A two-helix minibinder against a DUF4488 protein

A methionine sits on a strand of the DUF4488 domain-containing protein from Flavobacteriales, between a patch of hydrophobic strand residues and a short helix. The starting design, a 63-residue minibinder, laid two helices across this surface.

Target sequence: MKKTIYFFTILLITLSSCSSDNDSSLNSKILINPPNWIQGKWLLEGGSAVGESGWSFTNNDFIIILANTEMSQRELFESLLNNGGEVSTSDVSTENSYSVTLNSPQGITVIYSFTKVSNTKITWDRISNSIYNKQ

Starting binder: DKEKLKKYKKKLQKVIKKARKLYKKLKKSDGDDSSESKKKKIEFIMAKLGLFDEQLEILNELN

Predicted complex (target, then binder):
């Protein structure tokens, strides 16, 4: 019983150490790579009386739009990293979905997930029935 | 380097202030016959405010 437990514990520790070095190298590059189908500007369907609200994606940036203000996430992450912030980003895409994850120094994880509805409509998965129209 | 971070923080504080004004305006806006549409717009603003508040917290810890 004790021999088996020690064996598994030791093996798990060594594997974790090796993986950490590779993850550090990837995070230094800020992995925001939106797929072609989501690239463009997407505004909340139904409009807003007081400004644009939505999302914008380029080949290397994810941009949050609220109250006519565009907040680049690449600019945020670069500024944090250049000032000693231990942030990391990653993204995952499929033909019909795109997700970006931010990990912060406080251990806060923020996930932005989007689903393709059509060539001209996406939804933000956090808000049920949200629709954003491509501009 | 720290100048870019300060500029981003100021811009983030401004959008949070604007969005809080928008929230208050929408919350006080009566006479909308589609209260579900109003609830969705408020939910959207509150969700993004939450994200921006967390980003501001991260920025404040570095300063």
């Amino acid at each position: 019983m004790k021999k088996t437990i020690y064996f598994f514990t030791i093996l798990l520790i060594t594997l974790s150490s090796c993986s950490s070095d590779n993850d550090s190298s990837l995070n230094s590059k800020i992995l925001i790579n939106p797929p072609n189908w989501i690239q463009g500007k997407w505004l909340l369907e139904g409009g807003s009386a007081v400004g644009e609200s939505g999302w914008s994606f380029t080949n290397n940036d994810f941009i949050i739009i609220l109250a006519n203000t565009e907040m680049s996430q690449r600019e945020l992450f670069e500024s944090l990293l250049n000032n000693g912030g231990e942030v990391s980003t990653s993204d995952v895409s499929t033909e019909n979905s795109y997700s970006v994850t931010l990990n912060s120094p406080q251990g806060i994880t923020v996930i932005y997930s989007f689903t393709k509805v059509s060539n001209t409509k996406i939804t933000w998965d956090r808000i049920s029935n949200s629709i954003y129209n491509k501009q | 380097d720290k100048e870019k971070l300060k500029k981003y923080k100021k811009k983030l504080q401004k959008v949070i202030k604007k969005a809080r004004k928008l929230y208050k305006k929408l919350k006080k806006s009566d006479g909308d016959d589609s209260s579900e549409s109003k609830k969705k717009k408020i939910e959207f603003i509150m969700a993004k405010l939450g994200l921006f508040d967390e980003q501001l917290e991260i920025l404040n810890e570095l300063n």

The binder's first helix ran past that methionine, M71, while its second stretched from the target's W124 and Y112 to L76 and L80 on the target helix. Every structure and binding effect described here was computed, not measured. Each variant carried substitutions in the binder and was compared with the running best.

The K18F variant was predicted to underperform the running best, then the starting design. Lysine and phenylalanine both rested against the target's A67, so the ring found no new partner, and the binder's V15 lost touch with the target's M71. This edge position seemed to offer little burial for an aromatic group.

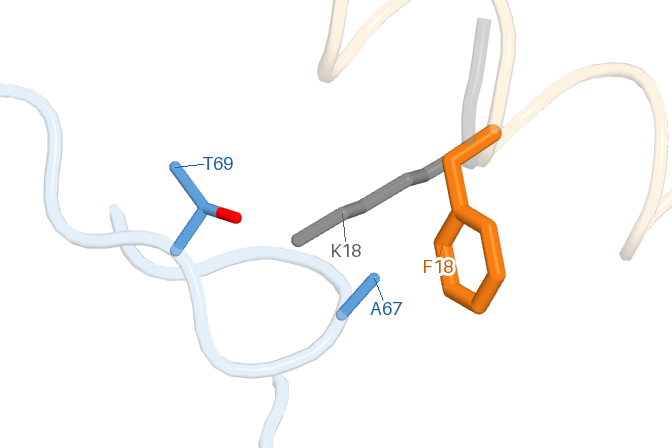
K18F beside the target's A67 and T69, with the old side chain in gray, the new one in orange and target residues in blue. Here and below, any dashes link polar atoms that lie close in one sampled model; only those that persist from model to model count as bonds in the text.

The modelled outcome of F52H was a much less stable complex. Phenylalanine had nestled among the target's I64, L66 and M71, and histidine no longer reached L66. A smaller, polar ring was probably a poor match for these greasy neighbors.

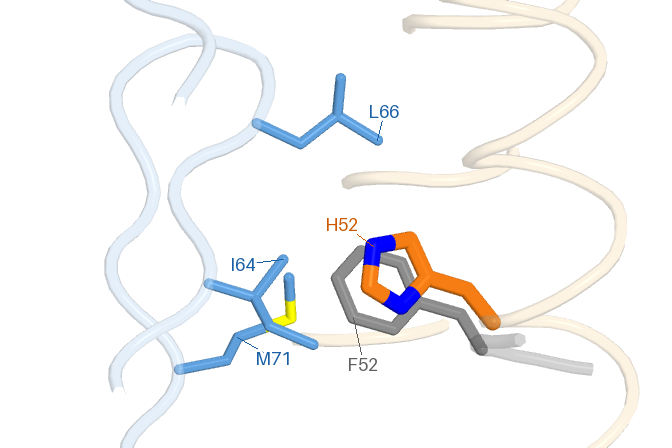
F52H with the target's I64, L66 and M71.

As a result of L62V, predicted affinity was neither gained nor lost. Valine stayed against the target's L80 and traded G85 for N83, suggesting some freedom at this end of the second helix.

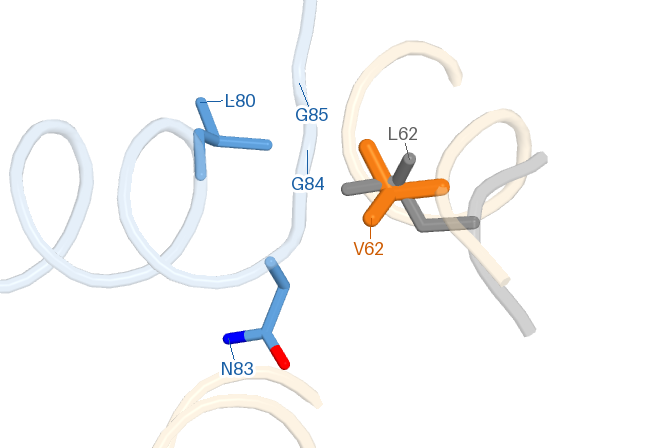
L62V with the target's L80, N83 and G85.

Against the running best, Y8E lost heavily on predicted affinity. Tyrosine had lain across the target's M71, S72, E75 and L76 and hydrogen-bonded to the S72 backbone. With glutamate, the binder could not be placed reliably. Losing the ring and bringing a negative charge near the target's E75 may both have hurt.

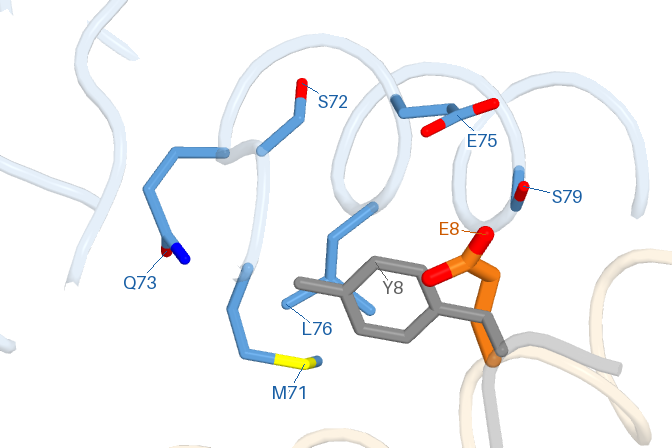
Y8E with the target's M71, S72, E75 and L76.

Y8F probably left the binder holding the target less tightly, by the computed estimate. The ring still met the target's M71, E75 and L76, but the contact and hydrogen bond with S72 disappeared. Since this loss was milder than with glutamate, both ring and hydroxyl appeared to contribute.

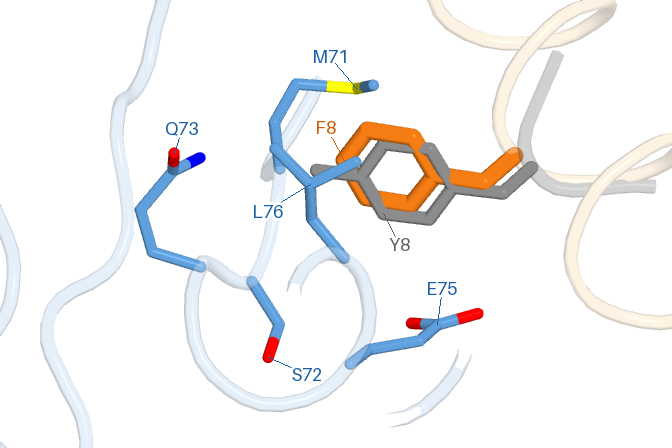
Y8F with the target's M71, S72, E75 and L76.

With D1S, the binder was predicted to outperform the running best, and the substitution was carried forward. Aspartate had made a backbone hydrogen bond to the target's N83, whereas serine only grazed that residue in this model. The contacts did not explain the gain.

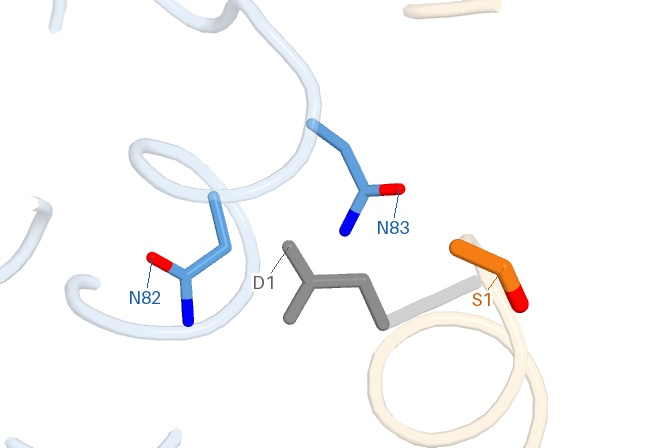
D1S near the target's N82 and N83.

K4P stabilized the modelled complex and joined D1S in the running best. Neither lysine nor proline did more than brush the target's S79. Elsewhere, the binder's I58 reached the target's P105, while the binder's Q55 lost its hydrogen bond to the target's Y112. Proline often suits the first turn of a helix, so the benefit may have come from the binder's own shape.

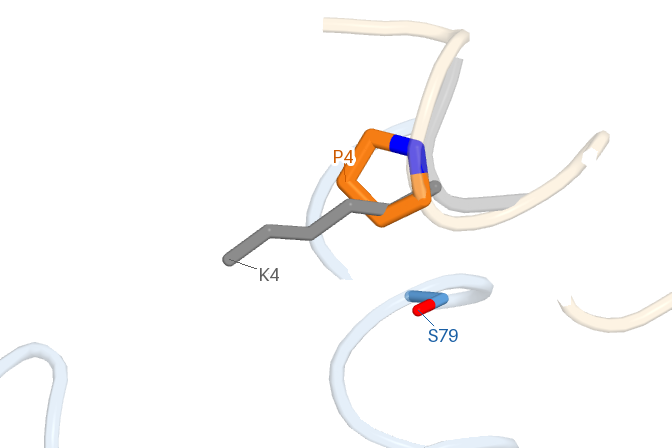
K4P near the target's S79.

As a result of Q55L and L62I together, predicted affinity was lost. Leucine 55 kept the target's L76 and added V110, but gave up glutamine's hydrogen bond to Q73. Isoleucine 62 kept the target's L80 and added G85. The lost hydrogen bond was a plausible cause, though this pair alone could not establish that.

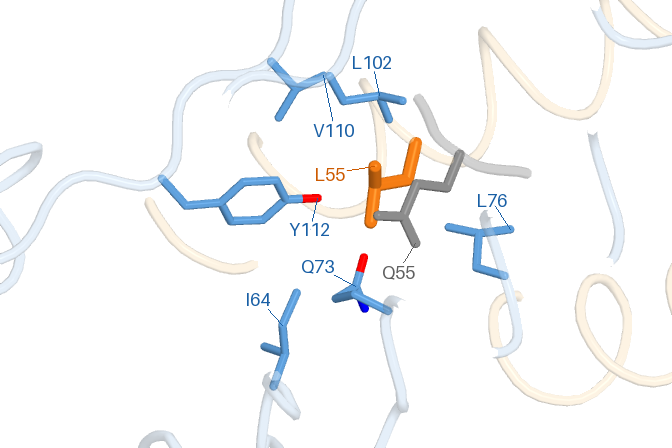
Q55L with the target's Q73, L76, V110 and Y112.

Against the running best, L59W lost by a wide margin on computed affinity. Leucine had leaned on the target's L76, but tryptophan found no lasting contact, and the binder's Y8 and V15 loosened their hold too. The indole was probably too bulky to fit against the target helix.

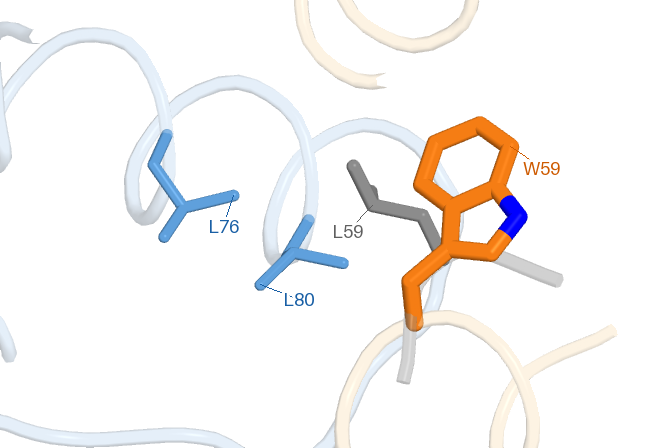
L59W with the target's L76 and L80.

On its own, Q55L was expected to leave the binder attached far less tightly. Without the hydrogen bond to the target's Q73, leucine only skimmed Q73, L76 and their neighbors, and the binder's F52 and V15 both came away from the target's M71. The position apparently needed a polar tip, and L62I may have cushioned the loss in the earlier pair.

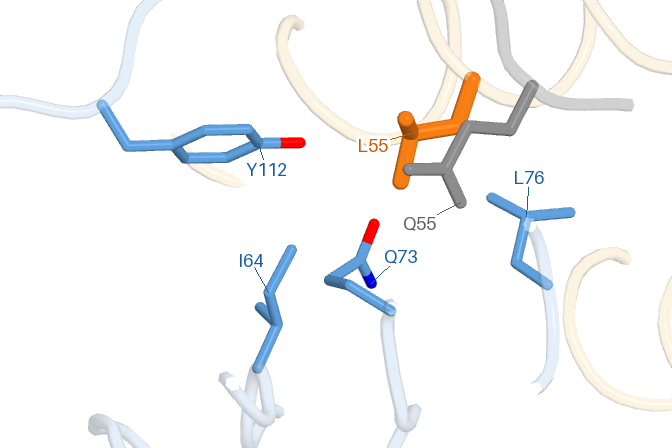
Q55L with the target's I64, Q73, L76 and Y112.

The L62Y variant performed like the running best in the prediction. Tyrosine retained the target's L80 and spread onto N83, G85 and P105. As with valine, the position seemed tolerant, and touching more of the target brought no clear benefit.

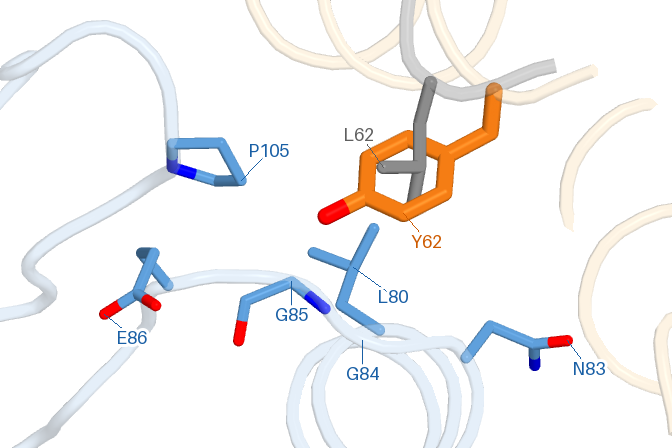
L62Y with the target's L80, N83, G85 and P105.

The computed outcome of A47D with E61Q was a more stable complex, and both were added to the running best. Alanine 47 had simply touched the target's W124. Aspartate kept that contact, hydrogen-bonded to the target's Y112 and formed a salt bridge with R126. Glutamine 61 lost glutamate's hydrogen bond to the target's Q106 and settled on nothing else. The new charge pair offered an appealing explanation, but neither substitution was tested alone.

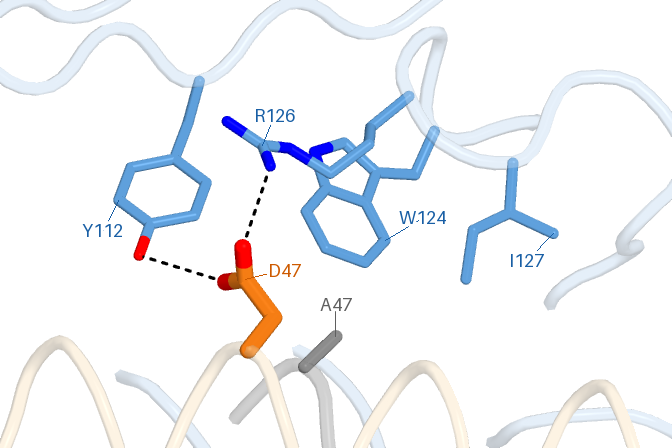
A47D with the target's Y112, W124 and R126.

With K40I, predicted affinity stayed about where it was. Isoleucine remained against the target's N129 and S130 and reached I127, but lost lysine's hydrogen bond to the N129 backbone. The added hydrophobic contact may have roughly offset the polar one.

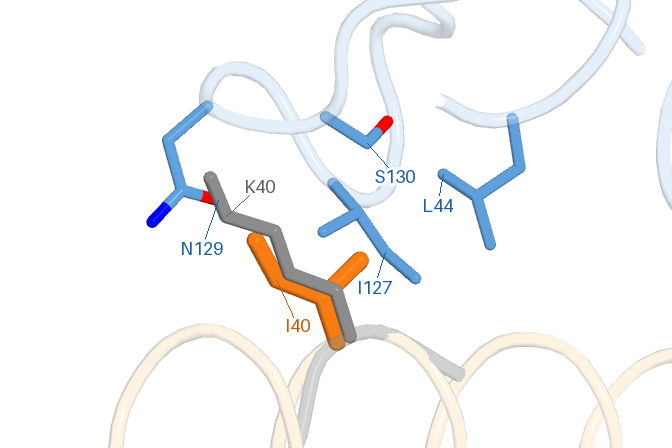
K40I with the target's I127, N129 and S130.

Against the running best, the variant carrying K25F and E54M tied on modelled affinity. Phenylalanine 25 settled on the target's V50, which lysine had hardly reached, and methionine 54 added the target's S104 to the existing I108 contact. These peripheral additions apparently counted for little together.

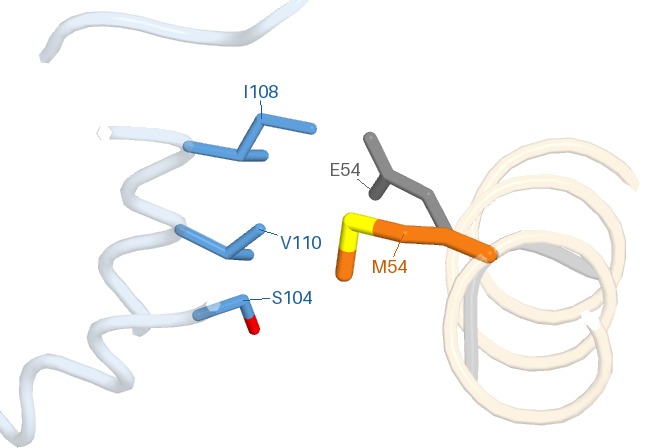
E54M with the target's S104, I108 and V110.

K41V with F52T was predicted to leave the binder holding on much less tightly. Valine 41 kept the target's L44 and added V50, while threonine 52 retained only M71, losing I64 and L66. Given the histidine result, removing the phenylalanine was the likelier cause, although K41V was never isolated.

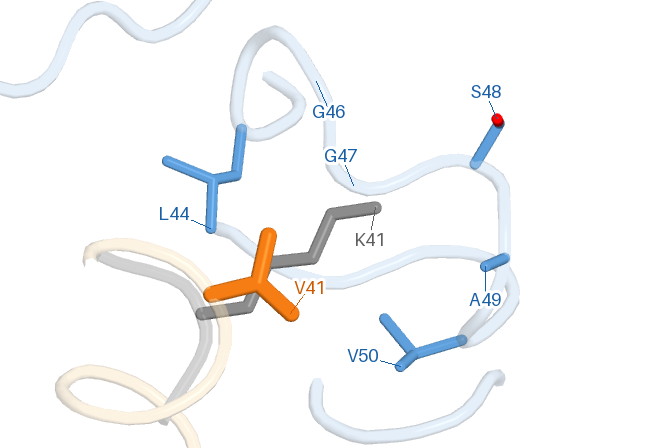
K41V with the target's L44, G46 and V50.

The variant with L5A and I58L was computed to perform like the running best. Alanine 5 withdrew from the target's L80 and scarcely reached S79 and N83. Leucine 58 kept the target's L80 and P105 and added S104. The binder's L59 and L62 also moved onto the target's L80, perhaps making up for the shortened side chain.

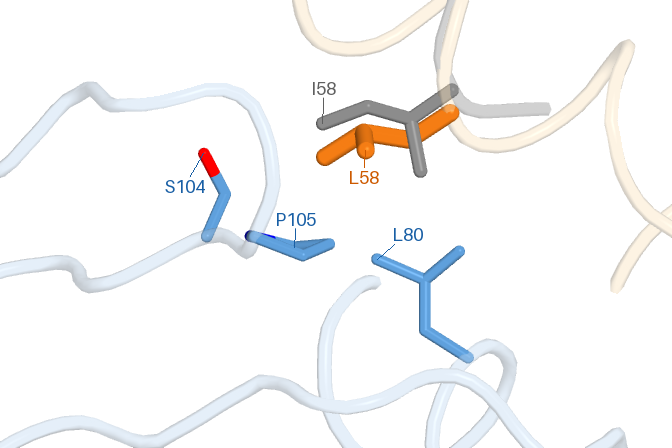
I58L with the target's L80, S104 and P105.

L59V left the modelled complex about as stable as before. Valine made only glancing contact with the target's L76 and L80, where leucine had rested on L76. Set beside the tryptophan result, this suggested that excess bulk mattered more here than a small gap.

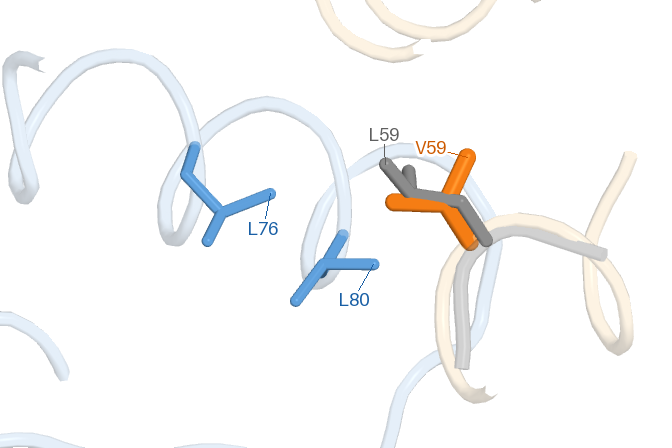
L59V with the target's L76 and L80.

As a result of A19G, predicted affinity neither rose nor fell appreciably. Glycine gave up most of alanine's contact with the target's L66, so that methyl group seemed dispensable. The binder's D47 also lost its hydrogen bond to the target's Y112, as it had with L59V, again without an evident net cost.

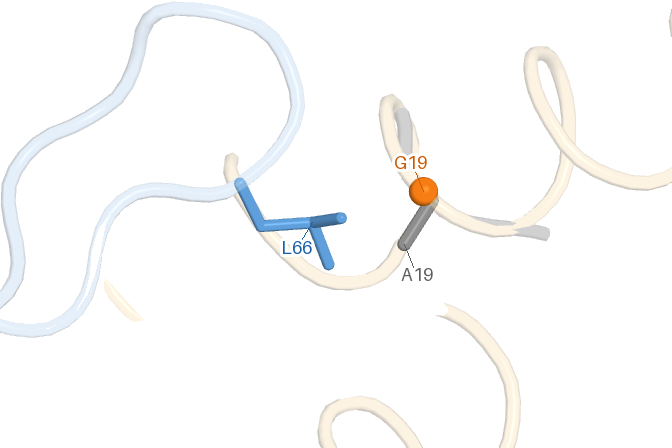
A19G beside the target's L66.

The best design overall carried D1S, K4P, A47D and E61Q. It was predicted to bind far better than the start, with a confidently modelled interface.

Final binder: SKEPLKKYKKKLQKVIKKARKLYKKLKKSDGDDSSESKKKKIEFIMDKLGLFDEQLEILNQLN

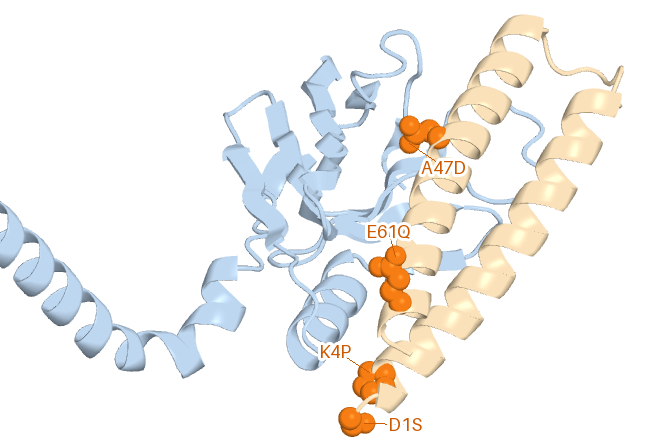
The final complex, with the target in pale blue, the binder in pale orange and the side chains that differ from the start as orange spheres.

For this target, the predictions favored an interface carried by three binder positions. Position 8 did best with tyrosine, its ring against the target's M71 and L76 and its hydroxyl toward the S72 backbone. Position 52 called for a large nonpolar ring among the target's I64, L66 and M71, and position 55 for a polar side chain able to hydrogen-bond to the target's Q73. A compact aliphatic residue suited position 59. Aspartate at 47, facing the target's R126, was favored in combination with glutamine at 61, and serine at 1 and proline at 4 helped with hardly any side-chain contact.

The predictions argued against glutamate or phenylalanine at binder position 8, smaller polar residues at 52, leucine at 55, tryptophan at 59 and phenylalanine at 18. Extra hydrophobic contact around the rim, at 25, 40, 54 and 62, earned no clear predicted gain, so the models favored preserving the close fit and polar pairings at the center over simply covering more of the target.